The target is a histidine kinase from Duganella, possibly a single domain of it.

Target sequence: MQTSYSSKRVLIVDDNAQAADVASELLDLCGYQTAVAYGGQQGLQAAASFAPDVILLDLGMPGMDGFQLAAALRARPDFRDVALVAFSAWGDNFTRQRTRAAGFDQHLTKPASLDEIVDTIAAACHA

Starting antibody Fv, numbered sequentially along each chain: VH: DVKLVESGGGLVKPGGSLKLSCAASGFTFTDSSMSWVRQTPEKRLEWVAIILYNTSLKYYSDSVKGRFTISRDNAKNTLYLQMSSLKSEDTAMYYCTRDTREPGSFKKYEYWGQGTSVTVSS VL: DIQMTQSPASLSASVGETVTITCRASGNVYGVLAWYQQKQGKSPQLLVYNANTLADGVPSRFSGSGSGTQYSLKINSLQPEDFGSYYCQHQHFPPRTFGGGTKLEIK

Co-folded model of the target and the binder:
């Protein structure tokens, strides 16, 4: 049975609270259910309570960064199937290889239009 | 119980102004984006505007952009539509309605008020 | 901006028949599409959201389907209370435009 792509639950993890809140609200406007976390530790806690289908995850966070959060998530069986999308100012081939090796399903370079974000979430989740 | 009550409609001449209100109760208003939708005498439904719950970003249909302003007062649980430069084409029943943010729900525009009538005629 | 083309504009059918109403979007709406029923003198009532999910209390003889730009509402075994007007609306990024409506009349 094919489900609507817009029925997905999206967690945004970004230490920039304004950016996270705007992204969350725009994705909610497009039909996703959304939650936000403003750091890696909070992101790990939010993943457990919100049960996302996909996490849009900033790499360059203080404390627990995006690579460390991804590793923590992939170490847990309950998040094995969660799609991880890296959202980073760095879009070079080296960074993309690092995110691929770290278990991210997609890499999205900042800044990104809403259409690019929606398309990347769809690609990461596979209907 | 979710309740939405529109008011402020009436008869107005072309070029005139009206301010519509929508009193909301039975839900957490500050967690909901709110919209205005209108129904013309020809029974066409037209989306008018939305104001987002957190950032208060606003979007308008092209037919009202520059003439109408959506706003909200979260302390009063009230949505507004300030209408100016009114045209005969703005004659309609105006409804307020909400976007739901409840966990596990993707329903939008589930709750509608009874509407308030706006007639623009010379 | 996405336009919704709804067809047919009017439809006559008998109780017990099955009818289908269609909406075409001018661009992808990612399944974020709703259907409404409106009885004369009443506000629209949500029937279907996210293309194929019935709103609470909607009888199972209603079903929605579609993806991308093509969507349908099917009403199996029409009942007397099903006659009225039907509208589609995409609920993706604004403007959240409606279809032109379908008036369903008893034959």
């Amino acid at each position: 049975m094919q489900t609507s792509y817009s029925s997905k639950r999206v967690l945004i993890v970004d230490d920039n609270a304004q950016a996270a809140d705007v992204a969350s609200e725009l994705l909610d406007l497009c039909g996703y259910q959304t939650a936000v976390a403003y750091g890696g530790q909070q992101g790990l806690q939010a993943a457990a309570s919100f049960a996302p289908d996909v996490i849009l995850l900033d790499l360059g966070m203080p404390g627990m960064d995006g690579f460390q959060l991804a590793a923590a998530l992939r170490a847990r069986p309950d998040f094995r199937d969660v799609a991880l999308v890296a959202f980073s100012a760095w879009g070079d081939n080296f960074t993309r290889q690092r995110t691929r090796a770290a278990g991210f399903d997609q890499h999205l370079t900042k800044p990104a239009s809403l259409d690019e974000i929606v398309d990347t979430i769809a690609a990461a989740c596979h209907a | 119980d979710v309740k939405l009550v529109e008011s402020g409609g009436g008869l107005v001449k072309p070029g005139g102004s009206l301010k519509l209100s929508c009193a909301a109760s039975g839900f957490t208003f500050t967690d909901s984006s709110m919209s205005w939708v209108r129904q013309t005498p020809e029974k066409r439904l037209e989306w008018v505007a939305i104001i987002l719950y957190n950032t208060s970003l606003k979007y308008y249909s092209d037919s009202v952009k520059g003439r109408f302003t959506i706003s909200r007062d979260n302390a009063k649980n009230t949505l507004y539509l300030q209408m100016s430069s009114l045209k005969s084409e703005d004659t309609a029943m105006y409804y307020c309605t909400r976007d739901t943010r409840e966990p596990g729900s993707f329903k939008k525009y589930e709750y509608w008020g009874q509407g308030t009538s706006v007639t623009v005629s010379s | 901006d996405i336009q919704m083309t709804q067809s047919p504009a009017s439809l006559s059918a008998s109780v017990g028949e099955t009818v289908t109403i269609t909406c075409r979007a001018s661009g992808n709406v990612y399944g974020v599409l709703a259907w409404y029923q409106q009885k004369q003198g009443k506000s629209p009532q949500l029937l279907v959201y996210n293309a194929n999910t019935l709103a609470d209390g909607v009888p199972s003889r209603f079903s929605g389907s579609g993806s991308g730009t093509q969507y349908s509402l099917k009403i199996n075994s029409l009942q007397p209370e099903d006659f009225g007007s039907y509208y589609c609306q995409h609920q993706h990024f604004p403007p959240r435009t409606f279809g032109g409506g379908t008036k369903l009349e008893i034959k």

All structures and binding outcomes here are computed predictions, and none has been measured.

## Mutant 1

What happens to binding when the binder carries light-chain Q91W? Q91, in CDR-L3, only grazes target L29 and C30.

Result: Binding probably deteriorates. The mutant cannot be placed reliably on the target, perhaps because tryptophan is too bulky here.

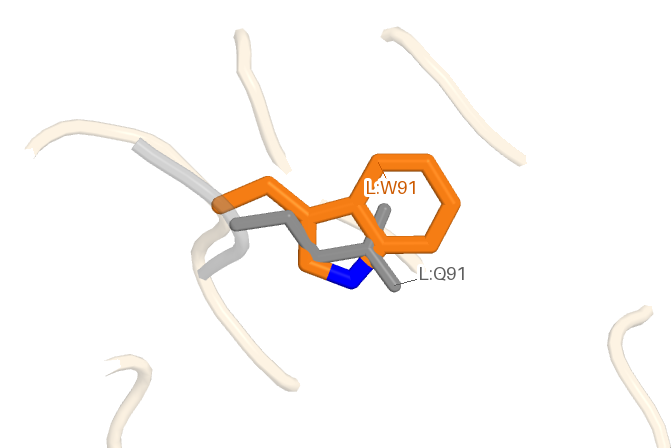
Light-chain Q91W overlaid on the parent pose, with the old side chain gray, the new one orange, and no target residues (blue in other close-ups) near enough to draw. Dashes in these pictures mark polar contacts in a single prediction; the text follows the consensus of the predictions, so the two can differ.

## Mutant 2

Would you keep heavy-chain Y53S or drop it? Y53, in CDR-H2, rests against target E25.

Result: Drop it; predicted binding suffers. No dependable pose emerges. Serine is probably too small to replace the ring's contact with E25.

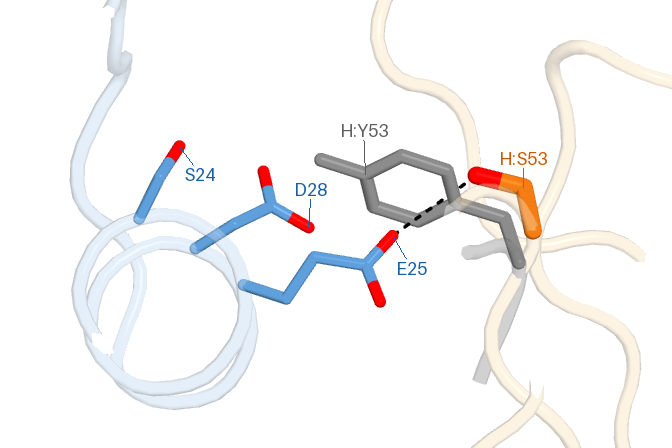
Heavy-chain Y53S with target S24, E25 and D28.

## Mutant 3

What does heavy-chain S33I/L57Y do to binding? S33, in CDR-H1, has no lasting target contact, and L57, in CDR-H2, brushes target L26.

Result: It greatly impairs predicted binding, and the pose becomes uncertain. Both substitutions add bulk and could crowd the loops, but their effects cannot be separated.

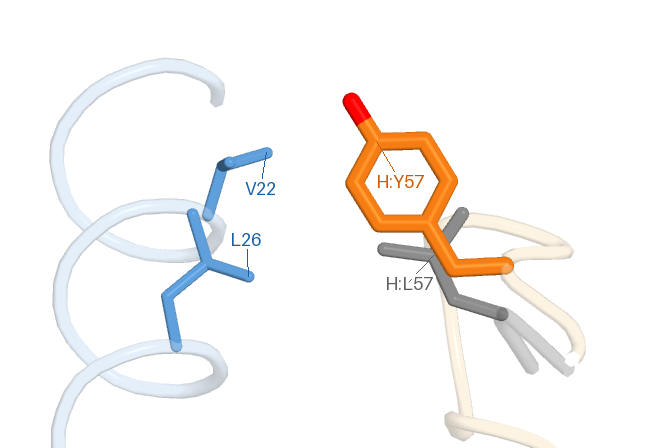
Heavy-chain L57Y with target V22 and L26.

## Mutant 4

How does predicted affinity change with light-chain P94R? P94, in CDR-L3, lies against target L29.

Result: Predicted affinity falls sharply, and no trustworthy pose remains. Arginine puts a charge beside a hydrophobic residue, and losing proline may also loosen the loop.

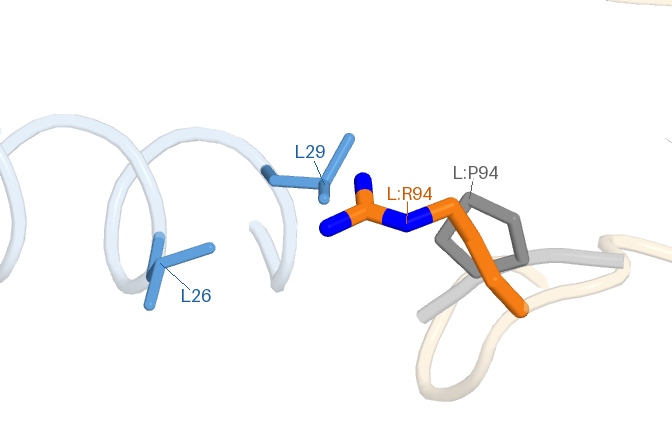
Light-chain P94R overlaid on the parent pose, with target L26 and L29.

## Mutant 5

How would heavy-chain S32H with light-chain F93K change engagement with the target? S32, in CDR-H1, makes no consistent contact, while F93, in CDR-L3, sits against target L29, C30 and L114.

Result: It strengthens predicted engagement, and this mutant becomes the parent sequence. K93 forms salt bridges with target D115 and D119, while H32 stays unengaged. The pose shifts: heavy-chain Y59 reaches target L26 and L114, and light-chain Y30 trades a hydrogen bond to S4 for contact with A122. Light-chain V32 leaves S6, and light-chain H92 loses its hydrogen bond to C30. Charge pairing is a plausible cause of the gain, though neither substitution is tested alone.

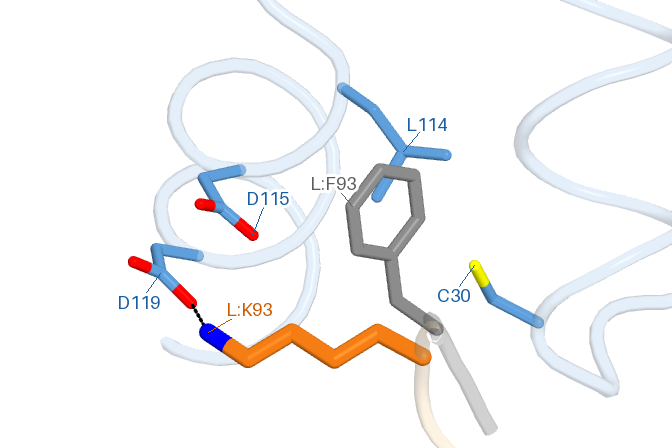
Light-chain F93K in an overlay with target C30, L114, D115 and D119.

## Mutant 6

Is binding better after heavy-chain R101G, or not? R101, in CDR-H3, forms a salt bridge with target D28.

Result: Not better; predicted binding is about unchanged, so the parent sequence stays. The bridge disappears and heavy-chain Y59 leaves L26 and L29. Other contacts may compensate, including heavy-chain F106 with target S7, and light-chain H92 and K93 with C30.

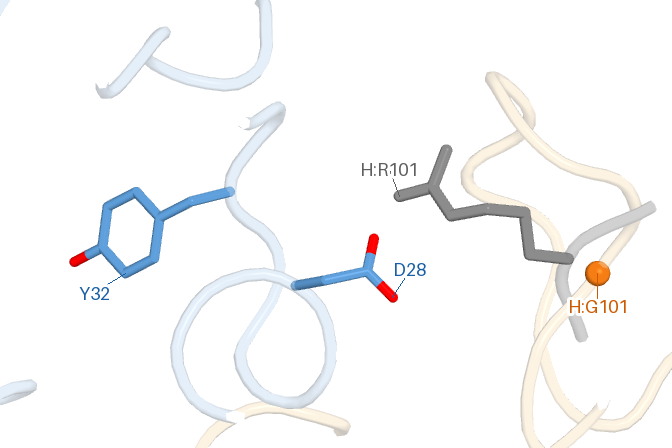
Heavy-chain R101G with target D28 and Y32.

## Mutant 7

What happens to binding with heavy-chain F106Y and light-chain H92M? F106, in CDR-H3, leans on target Q33, and H92, in CDR-L3, skims target C30, Y32 and V118.

Result: Binding probably deteriorates severely. Without a reliable pose, the contacts cannot show whether the added hydroxyl, the lost histidine ring or both are responsible.

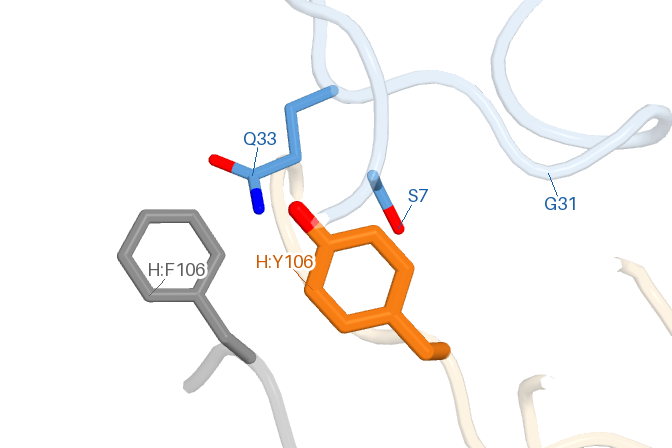
Heavy-chain F106Y overlaid on the parent pose, with target S7, G31 and Q33.

## Mutant 8

Would you keep light-chain H92Y or drop it? H92 is still only lightly in touch with target C30, Y32 and V118.

Result: Keep it; predicted binding improves, making this the parent sequence. Y92 settles against C30 and V118, although light-chain V32 loses contact with target G31. The larger ring likely covers this nonpolar patch better.

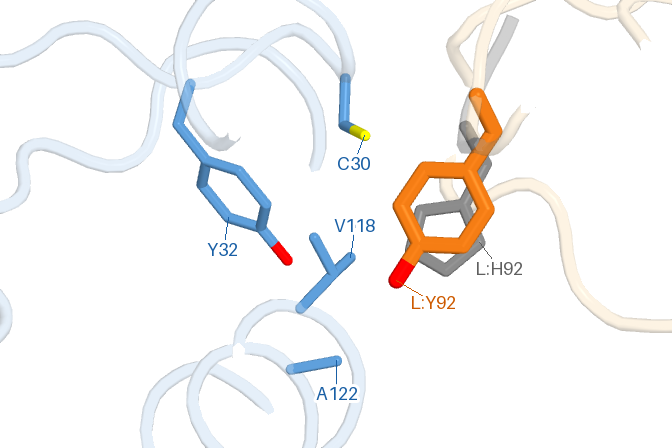
Light-chain H92Y with target C30, Y32, V118 and A122.

## Mutant 9

What does heavy-chain S33N with light-chain P94K do to binding? S33 now grazes target E25, and P94 nestles against target L29 and L114.

Result: It badly impairs predicted binding and leaves the pose unresolved. The echo of P94R suggests that a positive charge suits these leucines poorly, but S33N may contribute.

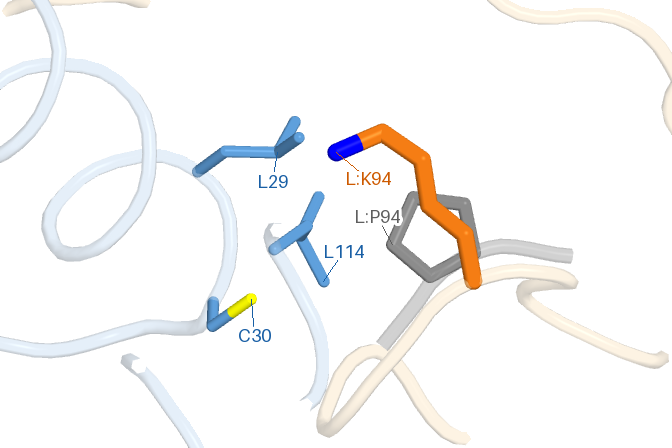
Light-chain P94K overlaid on the parent pose, with target L29, C30 and L114.

## Mutant 10

How does predicted affinity respond to heavy-chain N54F/T55V? Both CDR-H2 residues hydrogen-bond to target E25 through their backbones. T55 also bonds to it through its side chain and touches V22 and E25.

Result: Predicted affinity falls. The backbone bonds survive, F54 meets D21 and V22, and V55 still touches V22. Heavy-chain K108 gains a salt bridge to D28, while heavy-chain Y59 leaves L26. Losing threonine's hydroxyl bond to E25 may be the cost, though F54 could share the blame.

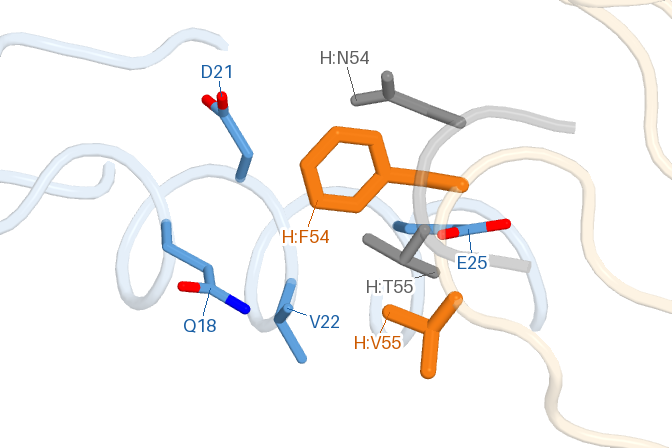
Heavy-chain N54F/T55V with target Q18, D21, V22 and E25.

## Mutant 11

How would heavy-chain F106D change engagement? In the current parent sequence, F106 has no persistent target contact.

Result: Predicted engagement is essentially unchanged, and the substitution is not carried forward. D106 finds no partner either, which may explain why so different a side chain is tolerated.

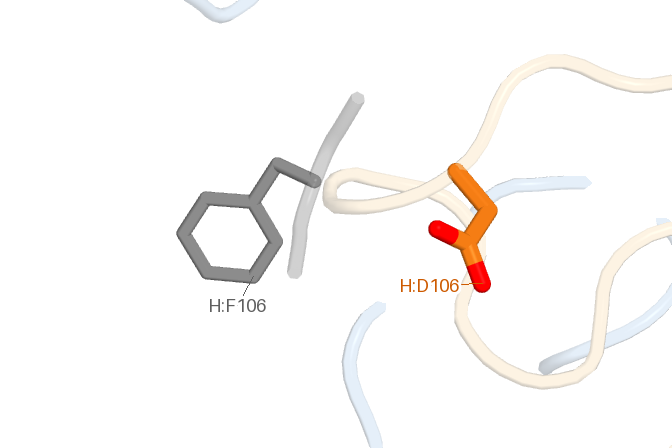
Heavy-chain F106D in an overlay, with no target residue near enough to draw.

## Mutant 12

Is binding better after light-chain Q91L, or not? Q91 makes only glancing contact with target L29 and C30.

Result: Better, yes, by prediction, and this becomes the parent sequence. L91 touches those residues just as lightly, but heavy-chain K107 now lies against target D28 and forms a salt bridge with it. The benefit may be indirect, with leucine supporting the neighboring loops where tryptophan is too large.

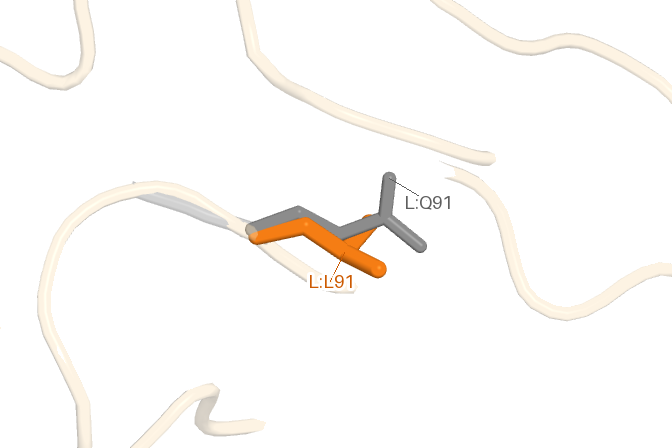
Light-chain Q91L, with no target residue near enough to draw.

## Mutant 13

What happens to binding when this parent sequence carries heavy-chain F106D? F106 now rests on target Y5.

Result: Binding probably deteriorates, so the parent sequence stays. D106 makes no lasting contact, and heavy-chain K107 loses its hold on D28, though heavy-chain K108 bonds to that residue's backbone. The ring appears to matter once it has a partner.

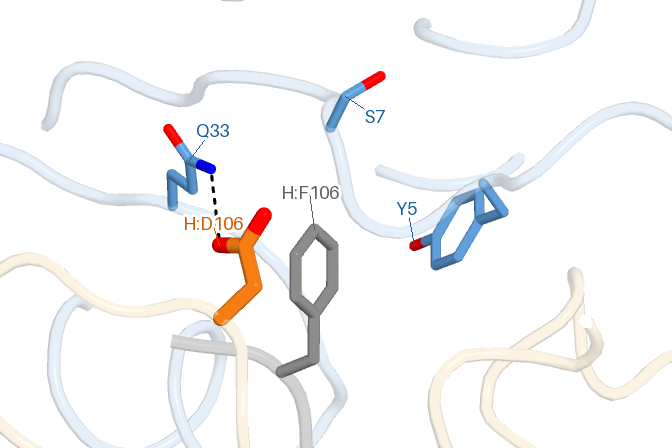
Heavy-chain F106D with target Y5, S7 and Q33.

## Mutant 14

Would you keep heavy-chain Y53R/S105T or drop it? Y53 lies against target E25 and hydrogen-bonds to it through the backbone. S105, in CDR-H3, has no regular contact.

Result: Drop it; predicted binding suffers. R53 keeps the backbone bond and gains a salt bridge to D28, but gives up the packing on E25. T105 stays unengaged, and heavy-chain K107 fits less closely against D28. This pair alone cannot show which substitution hurts.

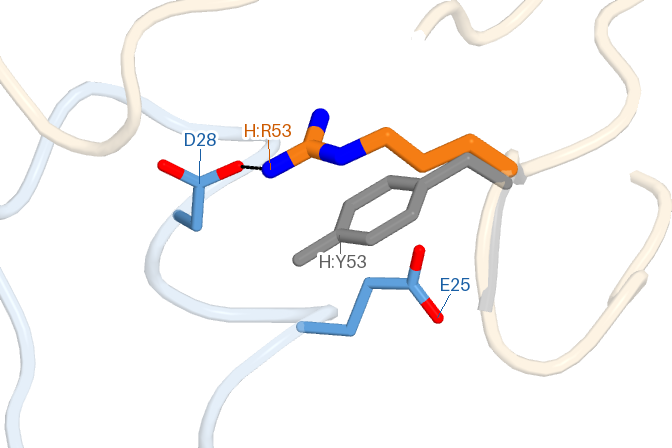
Heavy-chain Y53R with target E25 and D28.

## Mutant 15

What does heavy-chain Y53R do by itself? It replaces the same tyrosine lying against target E25.

Result: It impairs predicted binding, so S105T is not needed for a loss. R53 again bridges to D28, and heavy-chain N54 moves against E25. Taken with Y53S, this suggests the ring's packing is worth more than another charge pair.

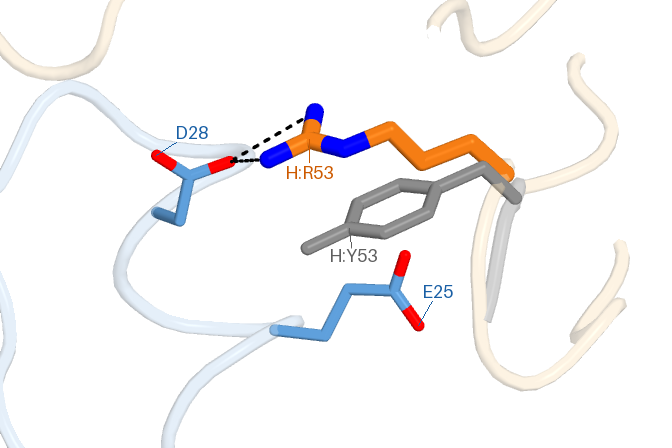
Heavy-chain Y53R alone, with target E25 and D28.

## Mutant 16

How does predicted affinity change with light-chain R96Y? R96, in CDR-L3, donates a hydrogen bond to the backbone of target L29.

Result: Predicted affinity falls steeply. Y96 merely brushes L29, heavy-chain Y53 loses its backbone bond to E25, and heavy-chain K107 releases D28. Arginine's bond likely anchors the surrounding interface.

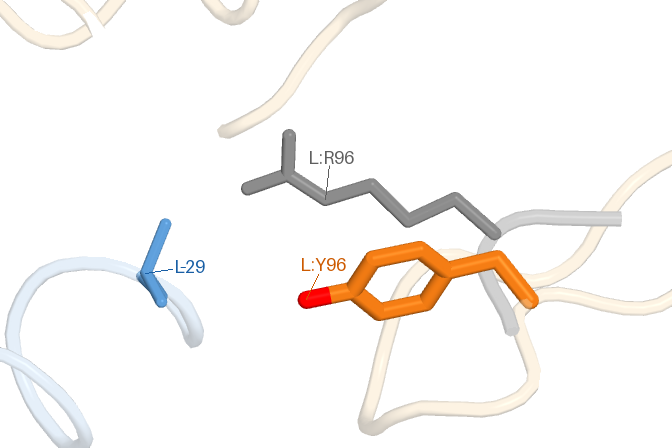
Light-chain R96Y with target L29.

## Mutant 17

How would heavy-chain D99Q change engagement? D99, in CDR-H3, is in slight contact with target L29.

Result: It weakens predicted engagement and is not kept. Q99 touches L29 just as faintly, while heavy-chain Y59 loses contact with L29 and light-chain R96 gains it. These shifts do not clearly explain the loss.

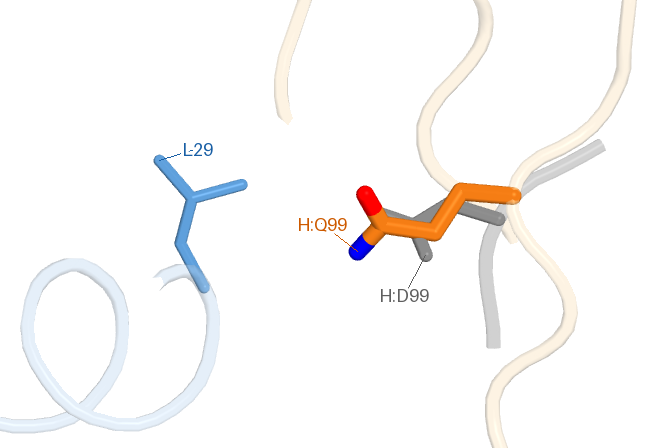
Heavy-chain D99Q with target L29.

## What the target wants

The best design is mutant 12, carrying heavy-chain S32H and light-chain Q91L/H92Y/F93K. It has a confidently modelled interface and far better predicted binding than the starting antibody.

Final sequence: VH: DVKLVESGGGLVKPGGSLKLSCAASGFTFTDHSMSWVRQTPEKRLEWVAIILYNTSLKYYSDSVKGRFTISRDNAKNTLYLQMSSLKSEDTAMYYCTRDTREPGSFKKYEYWGQGTSVTVSS VL: DIQMTQSPASLSASVGETVTITCRASGNVYGVLAWYQQKQGKSPQLLVYNANTLADGVPSRFSGSGSGTQYSLKINSLQPEDFGSYYCQHLYKPPRTFGGGTKLEIK

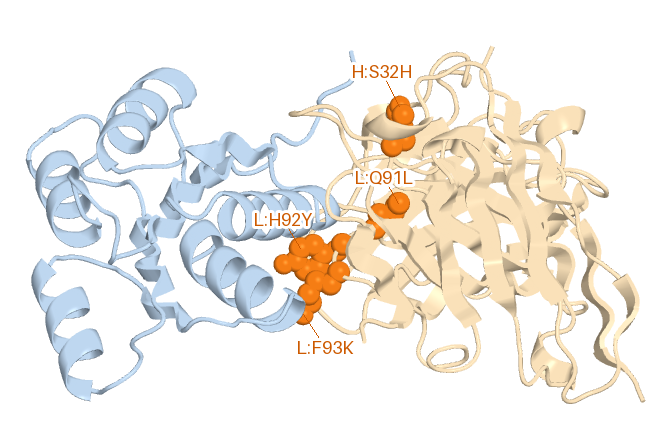
The final complex, with the target pale blue, the binder pale orange and the substituted side chains as orange spheres.

The predictions favor covering the target's helical, nonpolar patch of L26, L29, C30, L114 and V118 while pairing with the acidic residues around it.

On the light chain, they favor tyrosine at 92 against C30 and V118, proline at 94 against L29 and L114, and arginine at 96 bonding to the L29 backbone. Lysine at 93 reaches D115 and D119, although it arrives together with heavy-chain S32H. Position 91 prefers a medium-sized hydrophobic side chain.

On the heavy chain, they favor the ring of Y53 and the hydroxyl of T55 at target E25, along with F106 against Y5 and the original D99. L52 and Y59 help cover L29, and K107 pairs with D28, though these are never varied.

The predictions argue against tryptophan at light-chain 91, a positive charge at light-chain 94, and replacing light-chain R96 or heavy-chain Y53. Enlarging heavy-chain S33 is suspect, but is only tried alongside other substitutions. A salt bridge is no guarantee of a predicted gain: removing the one at heavy-chain 101 costs little, and adding one at heavy-chain 53 does not make up for the lost tyrosine.